Scientist: The target is a bacterial CoA-binding domain-containing protein: MSKTLVVGASTNPGRYSNTAIRRLVDNNIETTAFGIRGGTVSGVQIKDNLVDFQNIDTVTLYLSPKNQKEYYQQVVDLKPKRVIFNPGTENPEFYKILENAGIAVEVSCTLVLLATGQY

The starting minibinder has 76 residues: MSESLKKQYKDLKEDAKILMKMIREARANGESTKRLEKNLRQLLDALKNKEKDFRAAGNDEVTPIIEEIEEFLKNQ

A model of the two together, with the target as the first chain:
């Protein structure tokens, strides 16, 4: 079963990453979460260290391009099959890093992919 | 069955409202809305393609929701 890591996770229900976690779980997707403030959403514990994650198929980003910079290598080291750049996270610099590492770049919206059966 | 269609409709409706909110926020911040509009049109297409099925499953609000999304997109 494909495992998803939500990067930029939040317990604030006004954040789109919060909705994404709930929706991933509702769609029976194995869901893990990384965020600097911790907490739990829909039974998923938000961890604050990217090295704690293994066997990640999909990384879905809810971080601004500025906040992505410190995680470039850590995301590459997770060796996901794809990284999804949700609206507001677009980062051509990171696209190039990921593509050079053989990781697929998907510029899309996780909620739309889930709702239309394309995830 | 009809429960799967109710869930799909609920998810599509919620996501459409989220995207409309994102578009309003991006507009307020002077940011491009082009990708968000494309995403909202994908949801609109999904709603329209199954509109009859959603109504038959008991989602009476589907036609008004489609109209709301269409009006929102026109007023960009």
């Amino acid at each position: 079963m494909s495992k998803t890591l939500v990067v930029g996770a939040s317990t604030n229900p006004g954040r789109y990453s919060n909705t994404a976690i709930r929706r991933l779980v509702d769609n029976n997707i194995e869901t893990t979460a990384f965020g600097i403030r911790g907490g739990t959403v829909s039974g998923v514990q938000i961890k604050d260290n990217l090295v704690d994650f293994q066997n990640i198929d999909t990384v879905t980003l809810y971080l601004s391009p500025k906040n992505q910079k410190e995680y470039y290598q850590q995301v590459v080291d997770l060796k996901p099959k794809r990284v999804i750049f949700n609206p507001g996270t677009e980062n051509p610099e990171f696209y190039k890093i990921l593509e050079n590492a053989g990781i697929a770049v998907e510029v899309s919206c996780t909620l739309v992919l889930l709702a239309t059966g394309q995830y | 069955m009809s429960e799967s269609l109710k869930k799909q409709y609920k998810d599509l409706k919620e996501d459409a409202k989220i995207l409309m909110k994102m578009i309003r926020e991006a507009r307020a911040n002077g940011e491009s809305t082009k990708r968000l509009e494309k995403n909202l049109r994908q949801l609109l297409d999904a709603l329209k393609n199954k509109e009859k099925d959603f109504r038959a499953a008991g989602n009476d609000e589907v036609t008004p929701i489609i109209e709301e999304i269409e009006e929102f997109l026109k007023n960009q």

Where do they meet?

Colleague: The binder's first helix faces the target's Tyr16, Arg23, Leu111 and Ala115, and its second faces Pro87, Glu90, Val107 and Val112. Every structure and binding outcome here is computed by prediction, not measured. Each design is compared with the template, our best so far.

Scientist: Claim: R35K and the template bind about equally. True or false?

Colleague: False; predicted binding is worse. Arg35, in the second helix, forms a salt bridge with the target's Glu90 and hydrogen-bonds to its Phe85 backbone. Lysine loses both, bonding to the Val107 backbone instead. Positive charge alone seems insufficient.

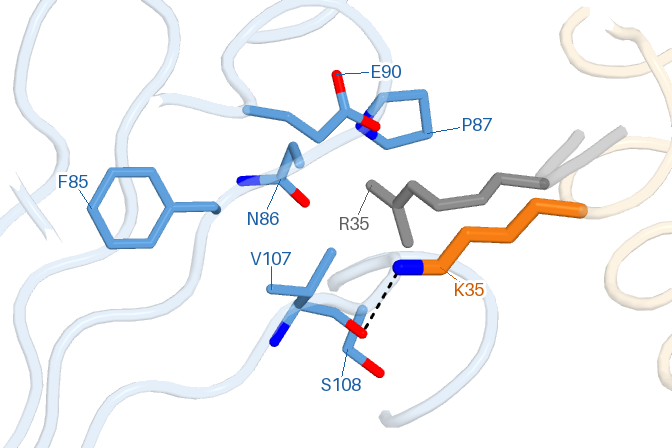
R35K near target Phe85, Glu90 and Val107, with the old side chain gray, the new orange and target residues blue. Each close-up shows one of several predicted models, with close polar atoms joined by dashes; a bond that most other predictions lack is treated as absent in the text.

Scientist: Does R35L with L36F gain or lose affinity?

Colleague: It loses a great deal in the prediction, with no reliable placement on the target. Leucine cannot make Arg35's polar bonds, and phenylalanine adds bulk where Leu36 rests against the target's Pro87. Either could be responsible.

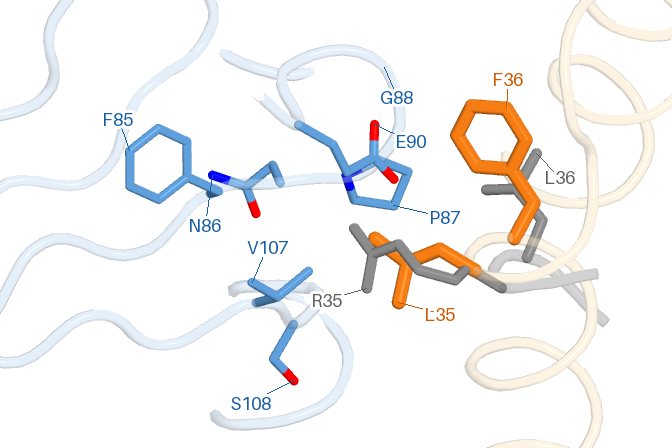
R35L and L36F near target Phe85, Pro87 and Glu90.

Scientist: Does E14D with N39M weaken binding?

Colleague: Yes, it is predicted to. In the first helix, the shorter Asp14 loses glutamate's salt bridges to the target's Arg22 and Arg23. In the second, Met39 trades asparagine's contact with target Val112 for Pro87, Ser108 and Cys109. Arg35 also loses its Phe85 bond. The replacements' effects cannot be separated.

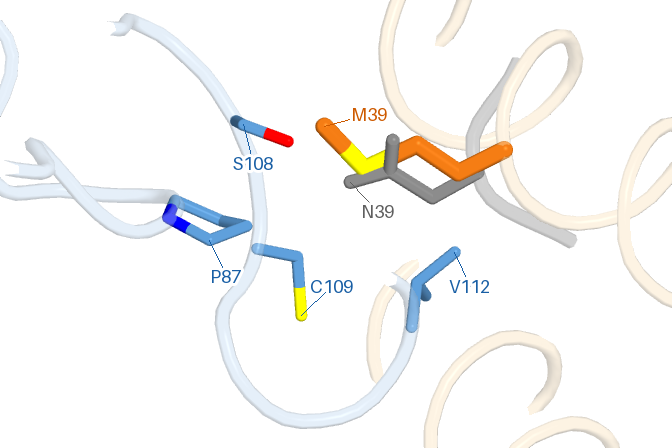
N39M near target Pro87, Ser108, Cys109 and Val112.

Scientist: Does M22I leave binding better or worse?

Colleague: Worse, as modelled. Both side chains lie against the target's Tyr16, so the contacts don't explain it. Perhaps flexible methionine fits the ring better than branched isoleucine.

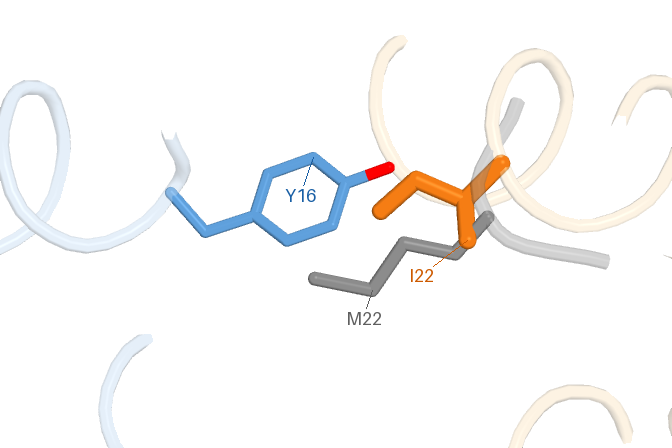
M22I beside target Tyr16.

Scientist: What's the binding outcome of E25D?

Colleague: No meaningful shift is predicted. Glu25, in the first helix, only grazes the target's Tyr16, and aspartate makes no lasting contact. There was apparently little to lose. The template stays unchanged.

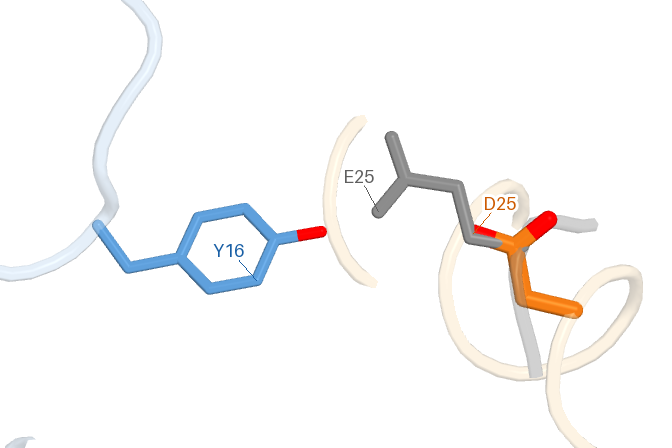
E25D beside target Tyr16.

Scientist: Should I prioritize I18S with N39H?

Colleague: No; expected binding falls sharply, and the complex has no dependable arrangement. Serine removes the hydrophobic bulk that Ile18 sets against the target's Tyr16, while histidine puts a polar ring where Asn39 meets target Val112. This pair alone cannot show which matters.

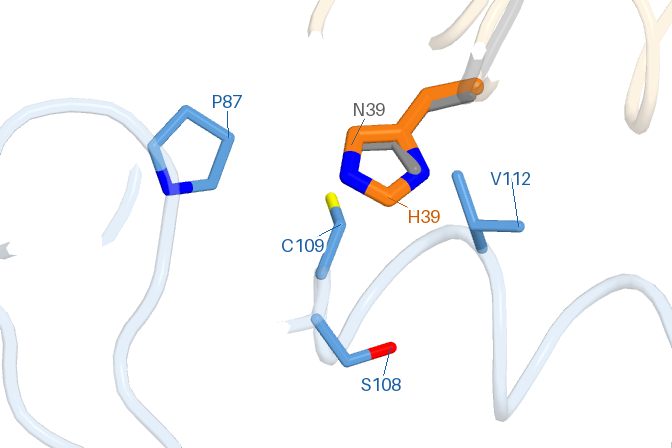
N39H near target Pro87, Cys109 and Val112.

Scientist: Claim: I18S alone binds about as well as the template. True or false?

Colleague: False; it is predicted to bind far worse. Serine merely brushes the target's Tyr16 and Thr19, and the binder's Leu12 comes away from target Ala115. Covering the tyrosine ring seems important. This replacement could account for the previous loss by itself, leaving histidine's effect unknown.

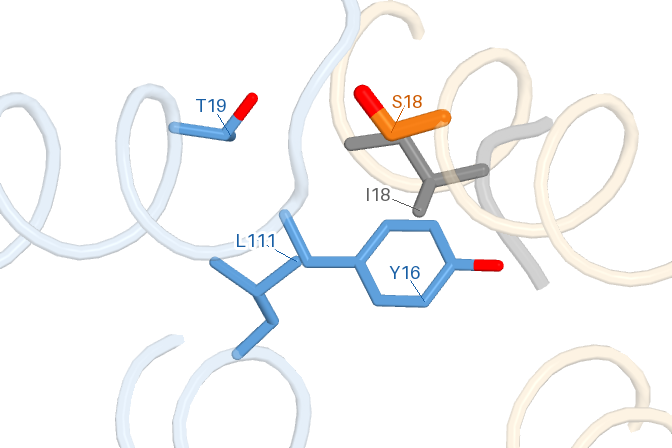
I18S near target Tyr16, Thr19 and Leu111.

Scientist: Does E14R with R35E gain or lose affinity?

Colleague: The predicted loss is large, with no trustworthy binding position. Both replacements reverse a charge that formed salt bridges. Arg14 would face the target's Arg22 and Arg23, and Glu35 its Glu90, so repulsion is plausible at either end.

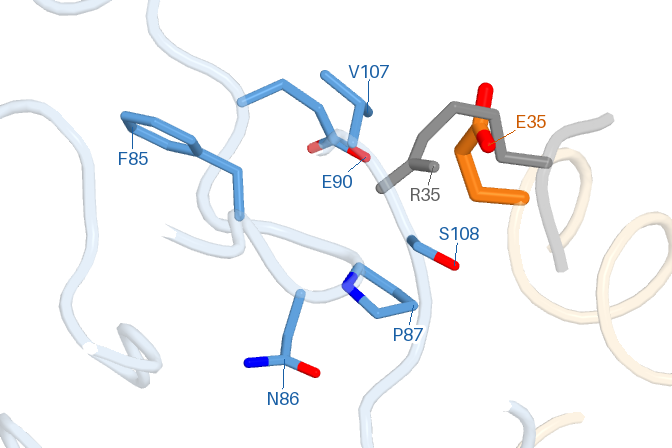
R35E near target Phe85, Glu90 and Val107.

Scientist: Does R35H weaken binding?

Colleague: Yes, severely in the prediction, which again cannot place the binder with confidence. Histidine is shorter and mostly uncharged, so it probably cannot span the target's Glu90 and Phe85 backbone as arginine does.

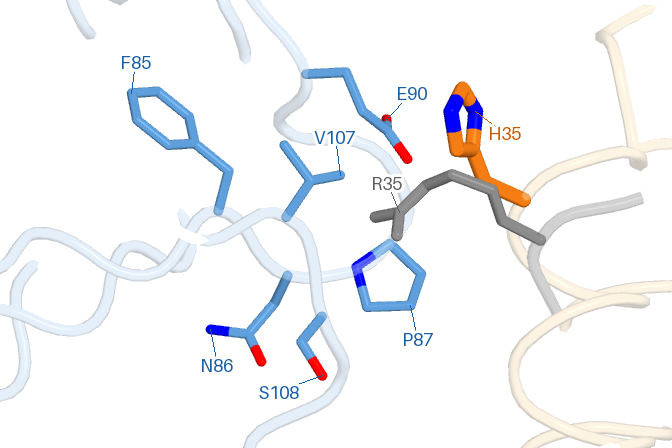
R35H near target Phe85, Glu90 and Val107.

Scientist: Does Q8N leave binding better or worse?

Colleague: Better, as computed. Gln8, in the first helix, hardly reaches the target's Ala115, whereas asparagine hydrogen-bonds to its backbone. The shorter amide seems better positioned. Elsewhere, Arg35 gains a bond to the target's Asn86 backbone, and Asn39 loosens from Val112. Q8N joins the template.

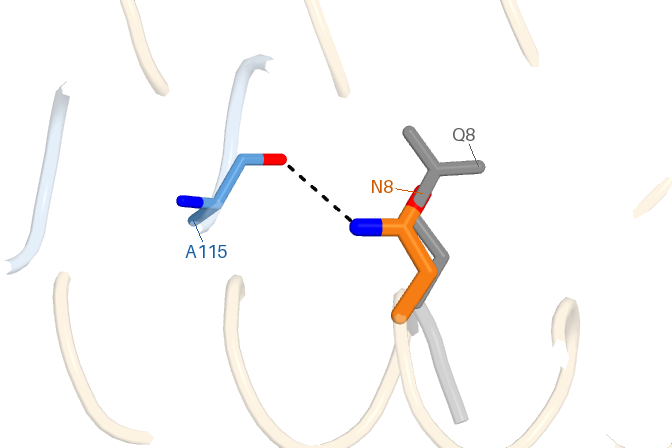
Q8N beside target Ala115.

Scientist: What's the binding outcome of D15L with L43Y?

Colleague: Predicted binding is about the same. Leu15 keeps aspartate's contact with the target's Leu111 but gives up the Arg23 salt bridge. Tyr43, in the second helix, meets target Ala115 instead of Val112, and the binder's Asn8 and Leu12 lose their hold on Ala115. New packing by its Ile18 and Leu19 may compensate. Neither replacement is kept.

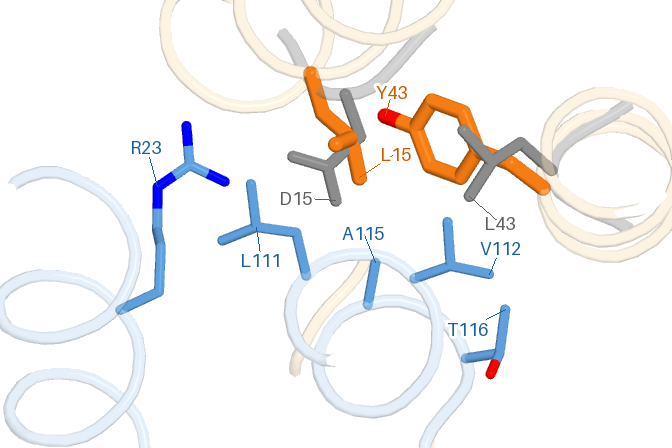
D15L and L43Y near target Arg23, Leu111, Val112 and Ala115.

Scientist: Should I prioritize N39L?

Colleague: Yes; predicted binding rises greatly. The template's Asn39 only skims the target's Pro87, Cys109 and Val112, while leucine settles against Cys109 and Val112. This largely nonpolar patch probably suits a hydrocarbon better than an amide, which is costly to strip of water. The binder's Gln42 also leaves Val112 to hydrogen-bond with target Gln118. The template now carries Q8N and N39L.

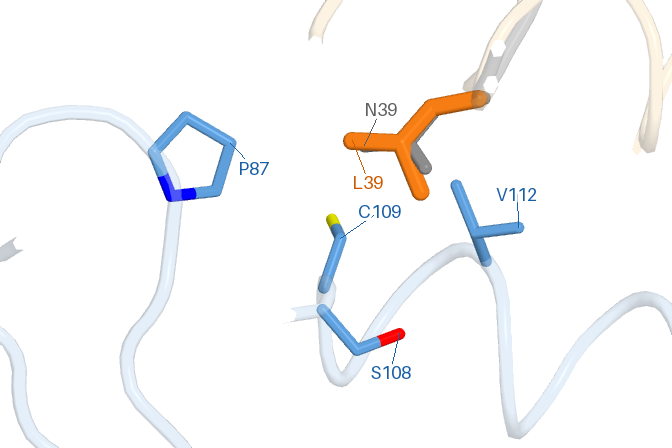
N39L near target Pro87, Cys109 and Val112.

Scientist: Claim: R35V and this template bind about equally. True or false?

Colleague: False; modelled binding is worse. Here Arg35 pairs with the target's Glu90 and bonds to the backbone of Phe85, Asn86 and Ser108. Valine keeps only the packing against Val107, suggesting that nonpolar contact cannot stand in for that network.

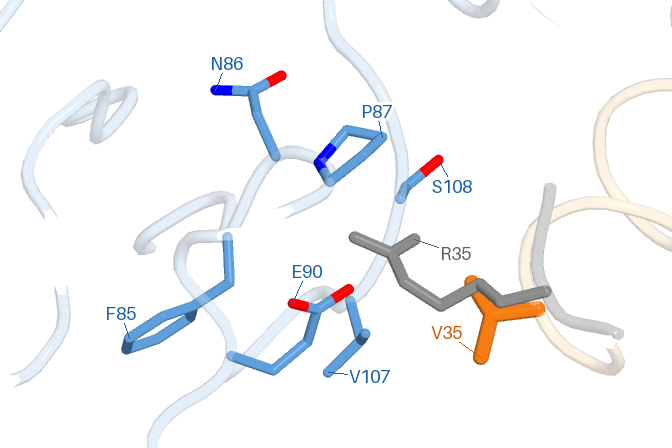
R35V near target Phe85, Asn86, Glu90, Val107 and Ser108.

Scientist: Does K6R with R35Y gain or lose affinity?

Colleague: It is predicted to lose affinity. Tyr35 bonds to the target's Val107 backbone but loses the Glu90 salt bridge and arginine's other contacts. Position 6, in the first helix, has no stable target contact with either residue, making R35Y the likelier cause, though it isn't isolated.

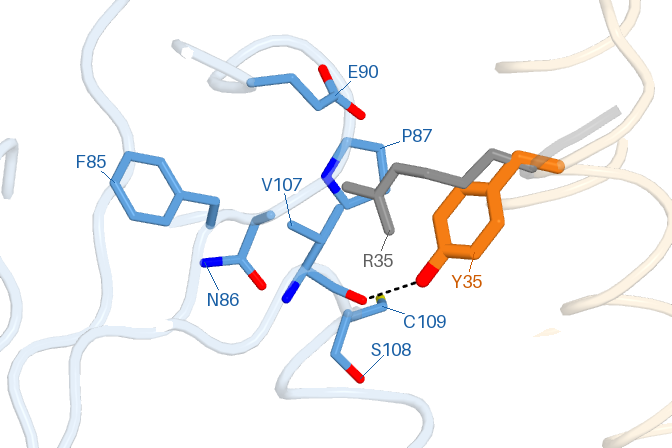
R35Y near target Phe85, Glu90, Val107 and Ser108.

Scientist: Does L19A with M22R weaken binding?

Colleague: Yes, greatly in the prediction, and the binder shifts position. Met22 lay against the target's Tyr16 and Pro87; arginine instead bonds to its Gly14 backbone. Leu19 only grazed target Val112, and Ala19's backbone now bonds to Tyr16. Arg35 loses its Phe85 and Asn86 bonds. The new hydrogen bonds apparently don't repay these losses, though either replacement could drive the shift.

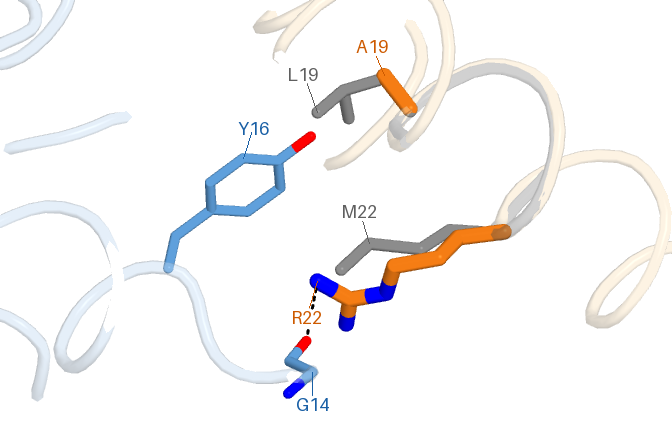
L19A and M22R near target Gly14 and Tyr16, with the old binder overlaid on the new pose.

Scientist: Does D11Y leave binding better or worse?

Colleague: Neither; predicted binding is about equal. Asp11, in the first helix, forms a salt bridge and a backbone hydrogen bond with the target's Arg23. Tyrosine gives those up but still rests on Arg23, and adds packing and a hydrogen bond with target Asp26. It looks like an even trade, and the template keeps aspartate.

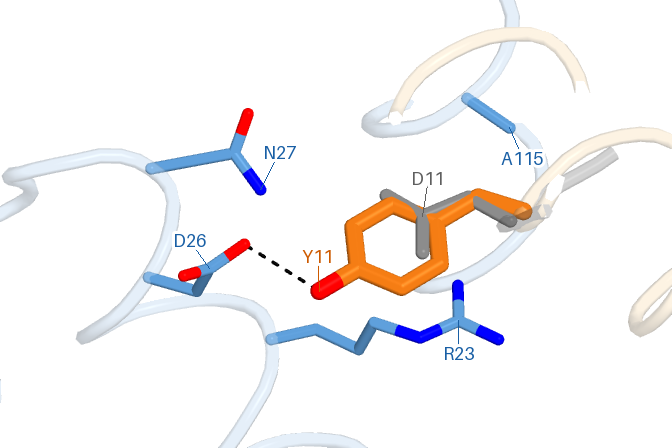
D11Y near target Arg23 and Asp26.

Scientist: What's the binding outcome of I18M with Q42M?

Colleague: A predicted improvement. Met18 keeps isoleucine's contact with the target's Tyr16 and also reaches Leu111. Met42, in the second helix, exchanges glutamine's hydrogen bond to target Gln118 for packing on Val112. Asp11 loses its backbone bond to Arg23. Broader hydrophobic coverage probably explains the gain, but neither replacement can be credited alone. Both join the template.

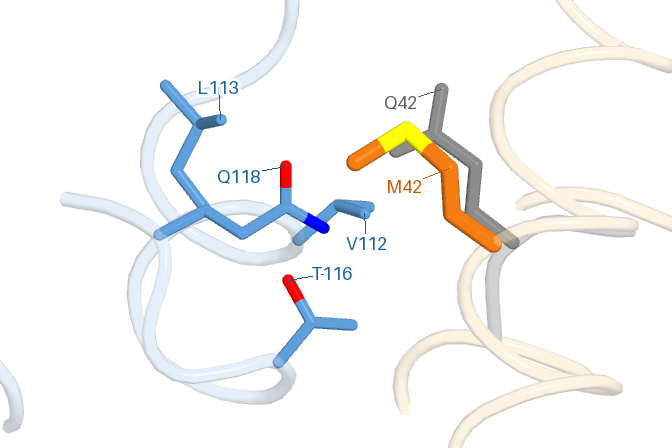
Q42M near target Val112, Thr116 and Gln118.

Scientist: Which design is best overall?

Colleague: The one carrying Q8N, I18M, N39L and Q42M. It has a confidently modelled interface and is predicted to bind far better than the start: MSESLKKNYKDLKEDAKMLMKMIREARANGESTKRLEKLLRMLLDALKNKEKDFRAAGNDEVTPIIEEIEEFLKNQ

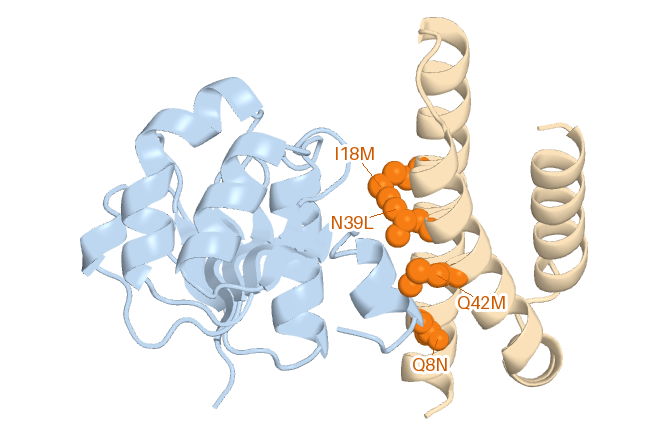
The final complex, with the target pale blue, the binder pale orange and side chains that differ from the start as orange spheres.

Scientist: So what does this target want from a binder?

Colleague: The predictions favor arginine at binder position 35, reaching the target's Glu90 and the backbone around it. They also favor hydrophobic side chains across the middle: methionine at 18 and 22 over the target's Tyr16, leucine at 39 against Cys109 and Val112, and, alongside Met18, methionine at 42 on Val112. Asparagine at 8 suits the target's Ala115 backbone.

The binder's Asp11, Glu14 and Asp15 complement target Arg23, although the salt bridges from 11 and 15 can apparently be traded for other contacts. The predictions argue against replacing Arg35, even with lysine, and against a small polar residue at 18 or isoleucine at 22. Shortening or reversing the charge at 14 and putting arginine at 22 also look risky, though those appear only in paired replacements.